# Fitting a nanobody to a helical repeat protein

How do you hold on to a surface that is greasy in one place and charged right beside it? Covering nonpolar side chains is usually favorable, but taking water away from a carboxylate is costly unless a polar partner replaces it. That is the problem posed by our target, a tetratricopeptide repeat protein from Actinomyces israelii.

Here is the target sequence: MFNSSHTKMAGCHVNAGWALGVLGRFEEALTEYREALDIYRKLPNVDQDRGDCLLRVGSVLYRDGRFEGARESYCKALEVYRRLKGAEGRQVVCLVNIGTVQVMLDRYAEALASWGEALEVYRRVGDGQEDQGDCLEEGMRELRDAMRSHEEDAR

And here is our starting binder, a nanobody of 124 residues: QVQLVESGGGLVQAGGSLTLSCVASGRSIRIFFMGWFRQAPGKEREFVAAISGFSGRTNYADSVKGRFTISRDDAKNTVYLQMNSLKPEETAVYYCAAIVSLSRTRNANSYDYWGQGTQVTVSS

Folding the sequences together gives this model.
Amino acid sequence: MFNSSHTKMAGCHVNAGWALGVLGRFEEALTEYREALDIYRKLPNVDQDRGDCLLRVGSVLYRDGRFEGARESYCKALEVYRRLKGAEGRQVVCLVNIGTVQVMLDRYAEALASWGEALEVYRRVGDGQEDQGDCLEEGMRELRDAMRSHEEDAR
Amino acid sequence: QVQLVESGGGLVQAGGSLTLSCVASGRSIRIFFMGWFRQAPGKEREFVAAISGFSGRTNYADSVKGRFTISRDDAKNTVYLQMNSLKPEETAVYYCAAIVSLSRTRNANSYDYWGQGTQVTVSS
């Protein structure tokens, strides 16, 4: 039998995961987030909560320097948000984070593609703050310039 | 692992000058938005200056504009903060910080990598 106590239990795990992450206790944080995800898998109508939790897992993995794992978790969150009506803002967050991880993995062309999609999603919604779009464009310009310099050094 | 190490702090008289250095290792600073923050005793950490990776665009807190200059030397993987006309109220621990960022940010909570800080003391 599902009920609100299961939702509250998952929320407690998420809060514990966040607190442990703040303390730098990354593996313990991941354990708590995975418990929350296990509970969410059994509940209806919690796809946003599940996506949000996957996003937090990605952030902990990123802080721990586990970049490929972070990318995978962010990609899973993105898949969840793409199926949700009205979650375009969360899609942008995922795509920005995926691109950031891809920079740390030296996958610059992939990062530009991820950030380009983020900008496209942002502009399609038409309701985001203009500063976010300008920041995306600025960051993509910075990355393109870095790629040109890197290619020149390699020659 | 990205590491940031500040140096160049010390005691200086009011009106004097000091240059801080931040040496980065693990990654080229070209991919980072690099910032300087400071924390005076009993106060919160505050934004001082930032420089974008490749373009070199700079951003300064209003309180330091015209007196402080942020710069970088990519060959040495180092960011500098030249501080002129120092005031006693600018006594603080100065921190170097870095982020791979698509967002222009003056918020310390947004930065991923931090140095351990260097003390600047401005005597009257």

Numbering runs sequentially along each chain and follows no antibody scheme. Every structure and every change in binding here is computed, and none is measured.

The site is mostly helical, and all three binding loops reach it. In CDR1, the binder's Arg27 and Arg30 pair with the target's Asp106 and Asp153. CDR2 gathers around target Glu142, while CDR3 sets Val100 and Leu102 against largely nonpolar surface. Each variant is made from the running best and compared with it.

## 1. L102G/Y113D

The predicted effect of L102G/Y113D is a large drop in target engagement. Binder Leu102 had rested against the target's Trp115, Leu136 and Gly139, while binder Tyr113 grazed target Tyr62, Phe67 and Met104. Now the nanobody cannot be placed reliably. Losing the leucine side chain or adding a charge near nonpolar surface could each be responsible. We keep the starting design.

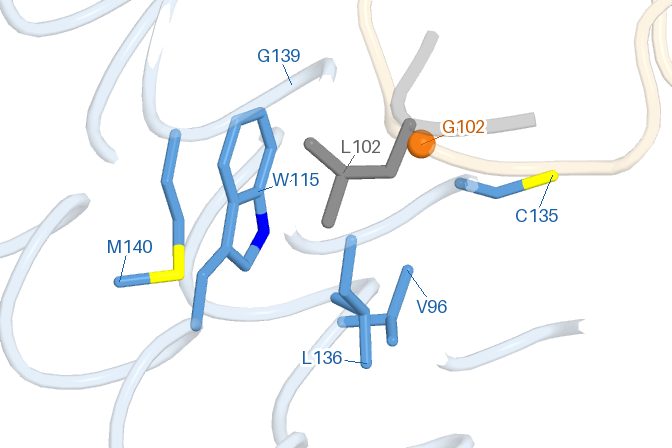
L102G, with the old side chain in gray, the new residue in orange, and target residues including Trp115, Leu136 and Gly139 in blue. The close-ups each come from a single predicted structure, whose polar contacts are dashed; some don't hold up in repeat predictions, and the text doesn't count them.

## 2. F54Y

For the F54Y variant, we'd expect binding on par with the running best's. This CDR2 residue keeps its backbone hydrogen bond to target Glu142 and its contact with Ala146, but no longer leans on Asp145 and Ser149. The added hydroxyl seems to buy nothing, and we leave it behind.

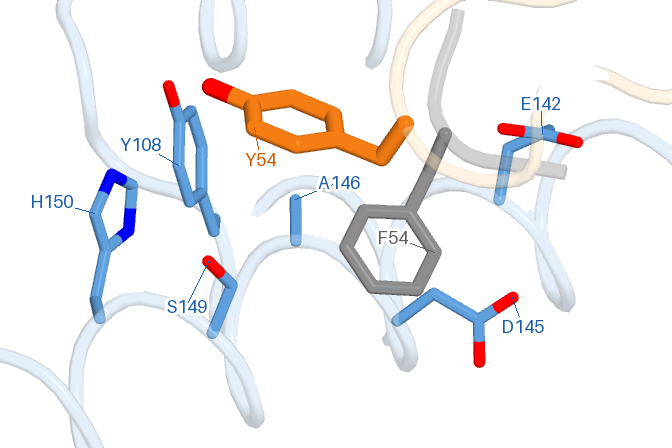
F54Y beside the target's Glu142, Asp145, Ala146 and Ser149.

## 3. R27T/V100M

With R27T/V100M, the binder is predicted to hold the target less tightly. Binder Arg27 had a salt bridge to target Asp106 and a hydrogen bond to the Met104 backbone, and binder Val100 sat against target Thr100 and Val103. The variant has no dependable pose. Threonine gives up the charge and methionine may need more room, but we can't separate the two. Neither is kept.

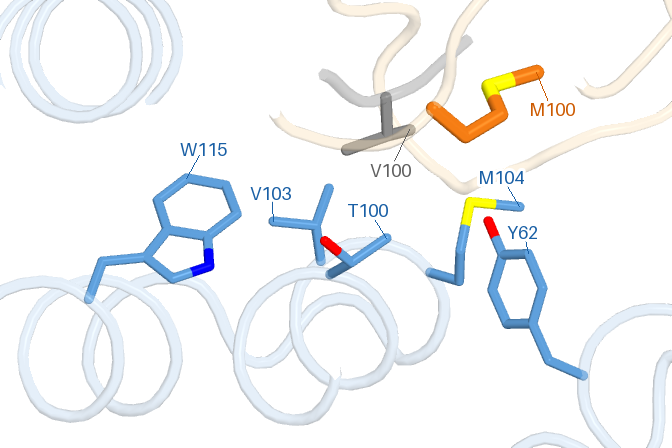
V100M, laid onto the earlier design's pose, near the target's Thr100, Val103 and Met104.

## 4. I31F/L102I

The modelled grip of the I31F/L102I variant tightens, making it the running best. In CDR1, Ile31 only skimmed the surface, whereas Phe31 lies against the target's Tyr108, Leu143 and Ala146. Binder Ile102 keeps leucine's partners and adds target Met140.

Other contacts shift too: binder Phe32 now meets target Met104, although hydrogen bonds from binder Arg30 and Phe54 are lost. Fuller nonpolar contact plausibly explains the gain, with the credit going to the pair.

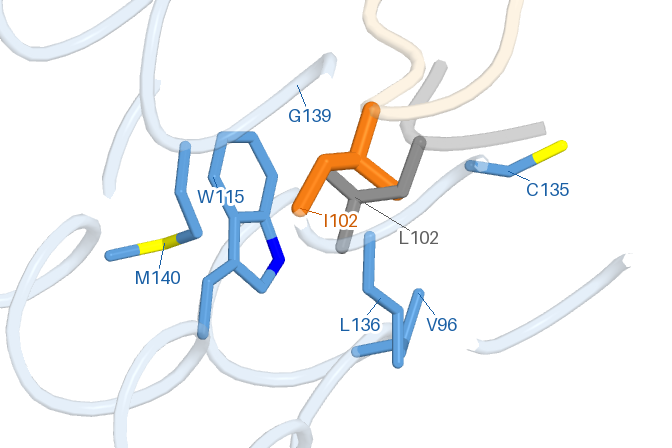
L102I among the target's Trp115, Leu136, Gly139 and Met140.

## 5. R30Q

Under R30Q, the interface is expected to become weaker. The binder's arginine lay along target His150 and formed a salt bridge with Asp153. Glutamine, shorter and neutral, merely brushes His150. Since this mutation comes alone, it suggests that arginine's charge, its reach or both are useful here. Arg30 stays.

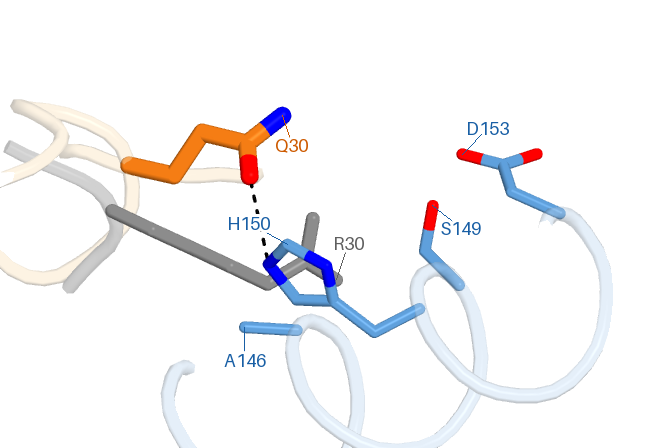
R30Q near the target's Ala146, Ser149, His150 and Asp153.

## 6. V100H

The computed effect of V100H is sharply reduced engagement. Binder Val100 nestled against the target's Thr100, Val103 and Met104, and with histidine no convincing bound arrangement emerges. A bigger, more polar ring probably fits poorly where a small branched hydrocarbon sat. We retain valine.

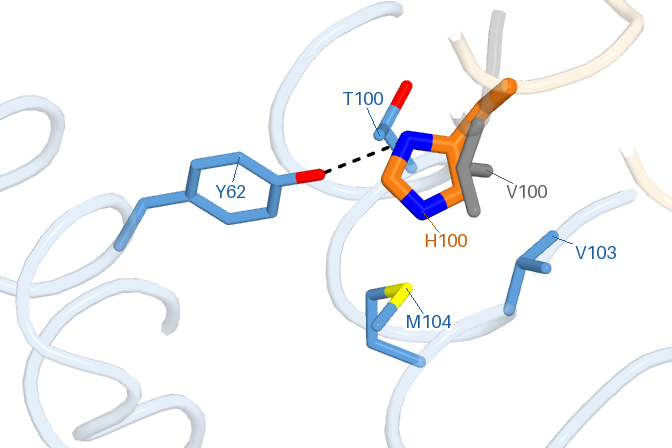
V100H beside the target's Tyr62, Thr100, Val103 and Met104.

## 7. R27Y/I102D

For R27Y/I102D, we'd expect binding far weaker than the running best's. Tyrosine cannot reproduce the salt bridge from binder Arg27 to target Asp106. Aspartate brings a carboxylate where binder Ile102 met the target's Trp115, Leu136, Gly139 and Met140, and burying it there would probably be expensive. The variant's pose is too uncertain to check either idea, and both mutations are dropped.

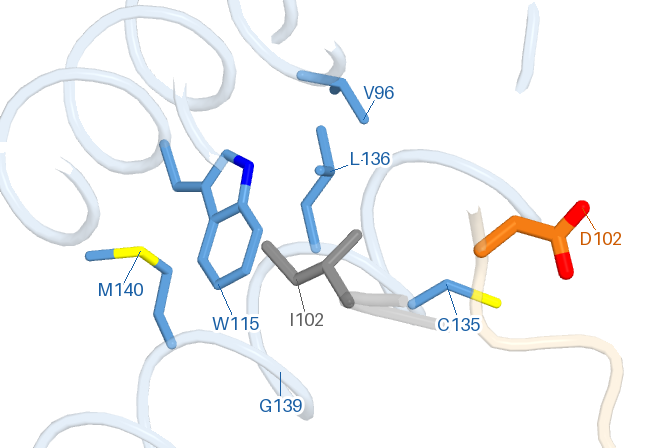
I102D, laid onto the earlier design's pose, among the target's Trp115, Leu136 and Met140.

## 8. F32L/I102V

With F32L/I102V, the modelled binder appears to hold on much less tightly, with no trustworthy placement on the target. Both mutations look conservative, yet both shrink a contacting side chain: binder Phe32 touched target Met104, and binder Ile102 occupied the patch around target Trp115. Perhaps size and shape matter as much as being hydrophobic, at one position or both. The running best stands.

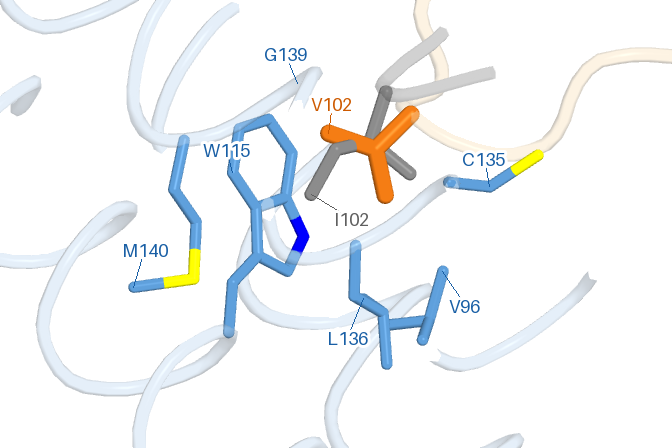
I102V with the target's Val96, Trp115, Leu136 and Met140.

## 9. S52P/S103D

The predicted grip of S52P/S103D loosens greatly, and its pose is unresolved. Binder Ser52 had hydrogen-bonded to target Glu142, and proline removes that hydroxyl while constraining the CDR2 backbone. In CDR3, Ser103 hardly reached target Cys135, but aspartate adds negative charge facing an acidic site. Either could do the damage, and we carry neither forward.

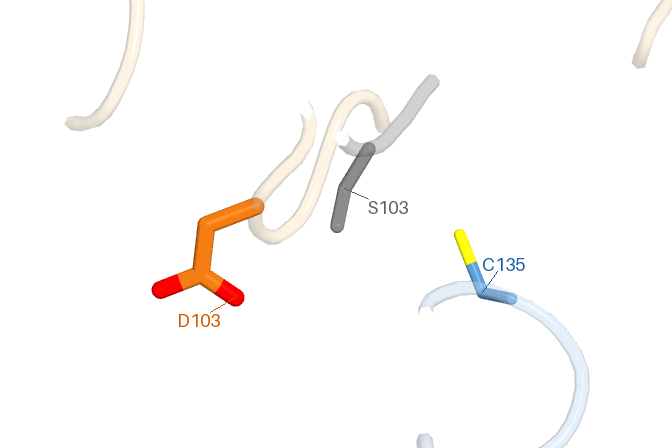
S103D next to the target's Cys135.

## 10. R30K/S52D

Under R30K/S52D, the computed interface weakens. Binder Lys30 is still positive, yet it loses the salt bridge to target Asp153 and only grazes His150. Binder Asp52 replaces a hydrogen bond to target Glu142 with a nearby like charge, and binder Ser55 loses its side-chain bond to that glutamate too. Both mutations look unhelpful, though their shares are unknown, and we set them aside.

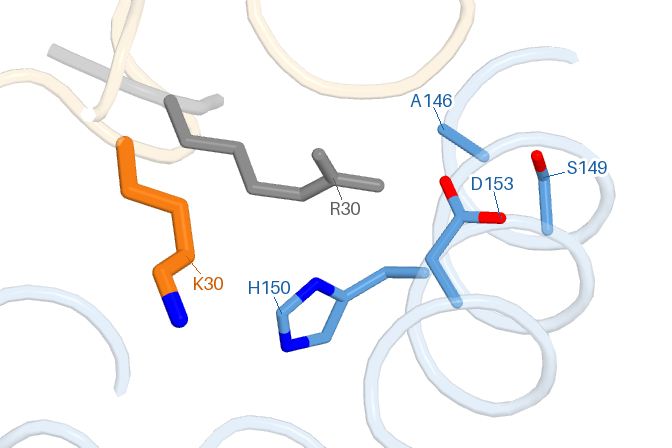
R30K facing the target's Ser149, His150 and Asp153.

## 11. R27K

The predicted effect of R27K is greatly improved engagement, and it becomes the running best. Lysine preserves the salt bridge to target Asp106 and the hydrogen bond to the Val103 backbone. It gives up the bond to the target's Met104 backbone, but settles against Val103 and gains a hydrogen bond to Tyr108.

Elsewhere, binder Phe31 reaches target His150 and binder Phe54 recovers its backbone bond to target Glu142, while binder Arg57 loses a salt bridge to that glutamate. The smaller charged group may simply fit this corner better. Notice that the same substitution left position 30 without its partner.

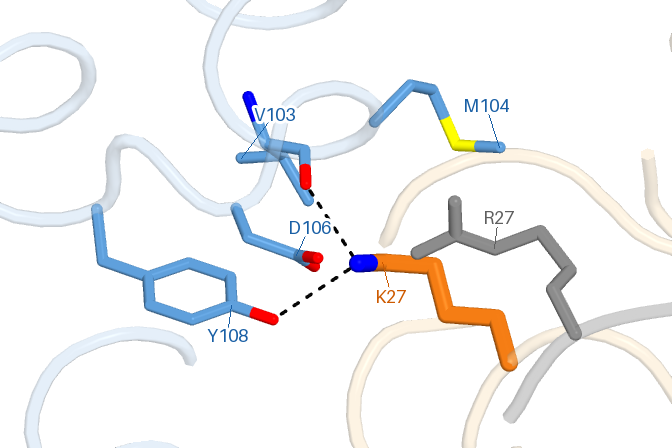
R27K among the target's Val103, Met104, Asp106 and Tyr108.

## 12. R104K

For R104K, we'd expect binding about level with the running best's. At this CDR3 position, arginine and lysine each form a salt bridge with target Glu138, so either positive group seems adequate. The binder keeps Arg104.

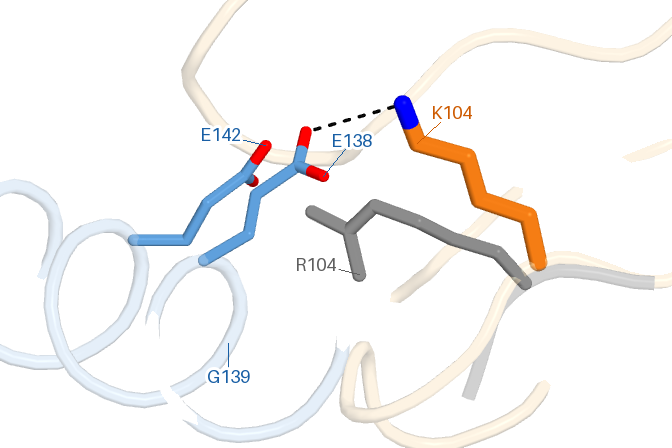
R104K near the target's Glu138, Gly139 and Glu142.

## 13. S101I/Y113W

With S101I/Y113W, the nanobody is predicted to bind more tightly, and both CDR3 mutations go forward. Binder Ser101 scarcely met the target, whereas isoleucine presses against target Glu142 and Leu143. Binder Trp113 covers target Met104, as tyrosine did. The new partners belong to position 101, but the larger ring may contribute as well.

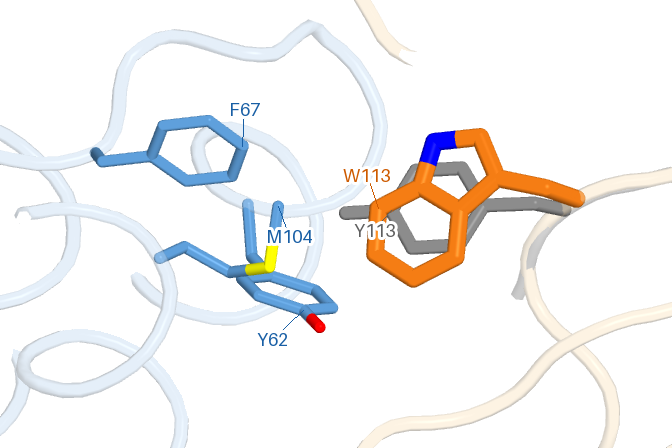
Y113W beside the target's Tyr62, Phe67 and Met104.

## 14. F54L

The computed grip of the F54L variant tightens, giving us a new running best. Going in, binder Phe54 rests on target Asp145 and Ser149, and its backbone bond to Glu142 has lapsed again. Leucine keeps the Asp145 contact and restores that bond, while binder Arg30 trades a hydrogen bond to target His150 for one to the Ser149 backbone. A side chain smaller than phenylalanine or tyrosine may let the loop seat more comfortably.

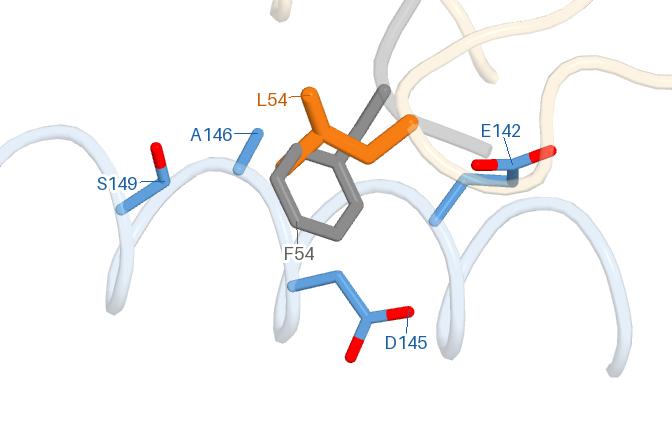
F54L alongside the target's Glu142, Asp145, Ala146 and Ser149.

## 15. R30T/G53N

Under R30T/G53N, the interface is predicted to become weaker. Binder Thr30 forfeits arginine's salt bridge to target Asp153 and its hydrogen bonds to Ser149. Binder Asn53 gains a bond to the backbone of target Glu142, a residue glycine hardly touched, but the binder's Ser52, Leu54 and Ser55 each lose a bond to it. The losses apparently outweigh the gains, and the running best is unchanged.

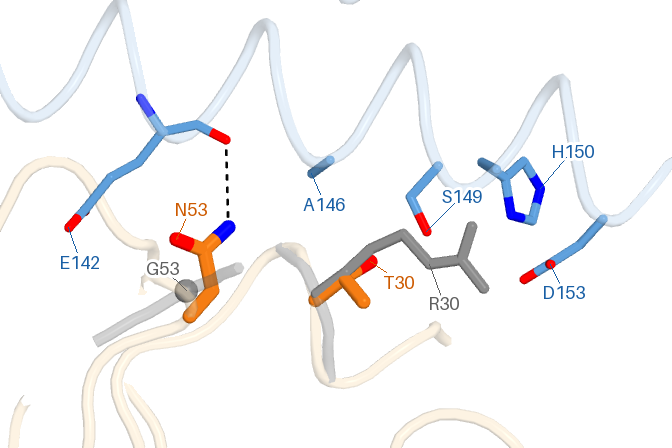
R30T/G53N with the target's Glu142, Ala146, Ser149, His150 and Asp153.

## 16. W113M

The modelled effect of W113M is a steep fall in engagement. Methionine still contacts target Met104, so the local contacts don't explain the size of the drop. Over in CDR1, binder Lys27 loses its hold on target Val103 and Tyr108 and bonds to the Met104 backbone instead. Tryptophan may support that arrangement indirectly, and we keep it.

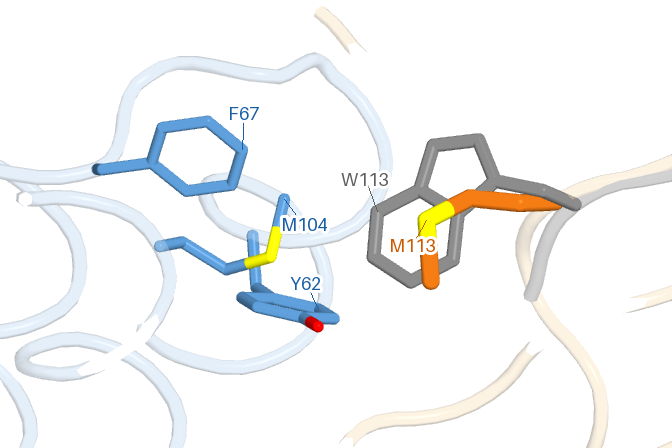
W113M near the target's Tyr62, Phe67 and Met104.

## What this target asks of a binder

The overall best is variant 14, which carries R27K/I31F/F54L/S101I/L102I/Y113W. It is predicted to bind far better than the starting design, and its interface is modelled with confidence.

Here is its sequence: QVQLVESGGGLVQAGGSLTLSCVASGKSIRFFFMGWFRQAPGKEREFVAAISGLSGRTNYADSVKGRFTISRDDAKNTVYLQMNSLKPEETAVYYCAAIVIISRTRNANSYDWWGQGTQVTVSS

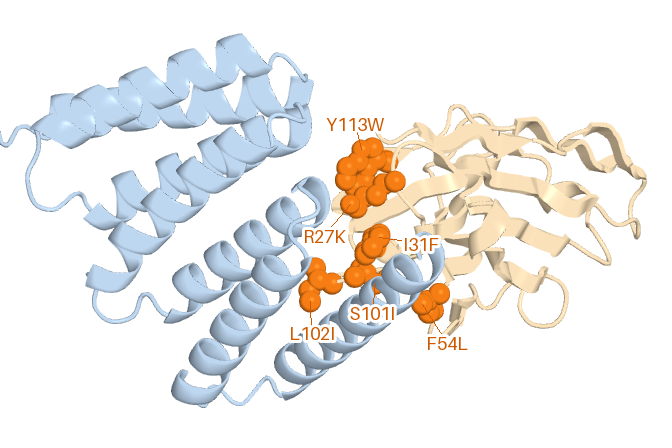
The whole final complex, with the target in pale blue, the binder in pale orange and side chains that differ from the start as orange spheres.

For the nonpolar surface, the predictions favor closely fitted hydrophobic side chains. The binder's compact Val100 sits by target Val103, its Ile101 by target Leu143, and its Ile102 by target Trp115 and Leu136. Aromatic rings extend the coverage, with binder Phe31 against target Tyr108, and binder Phe32 and Trp113 against target Met104. The evidence for positions 31, 32, 101 and 102 comes from paired mutations, so their individual worth is less certain.

For the acidic residues, the predictions favor particular partners: lysine at binder position 27 for target Asp106, and arginine at 30 for target Asp153, while either serves at 104. Target Glu142 is best met by the binder's Ser52 and Ser55 hydroxyls, with leucine at 54.

They argue against shortening the binder's Arg30, enlarging its Val100 or exchanging its Trp113 for methionine. More tentatively, they also disfavor trimming binder Ile102, or placing a carboxylate against the nonpolar patch or beside the target's own acids.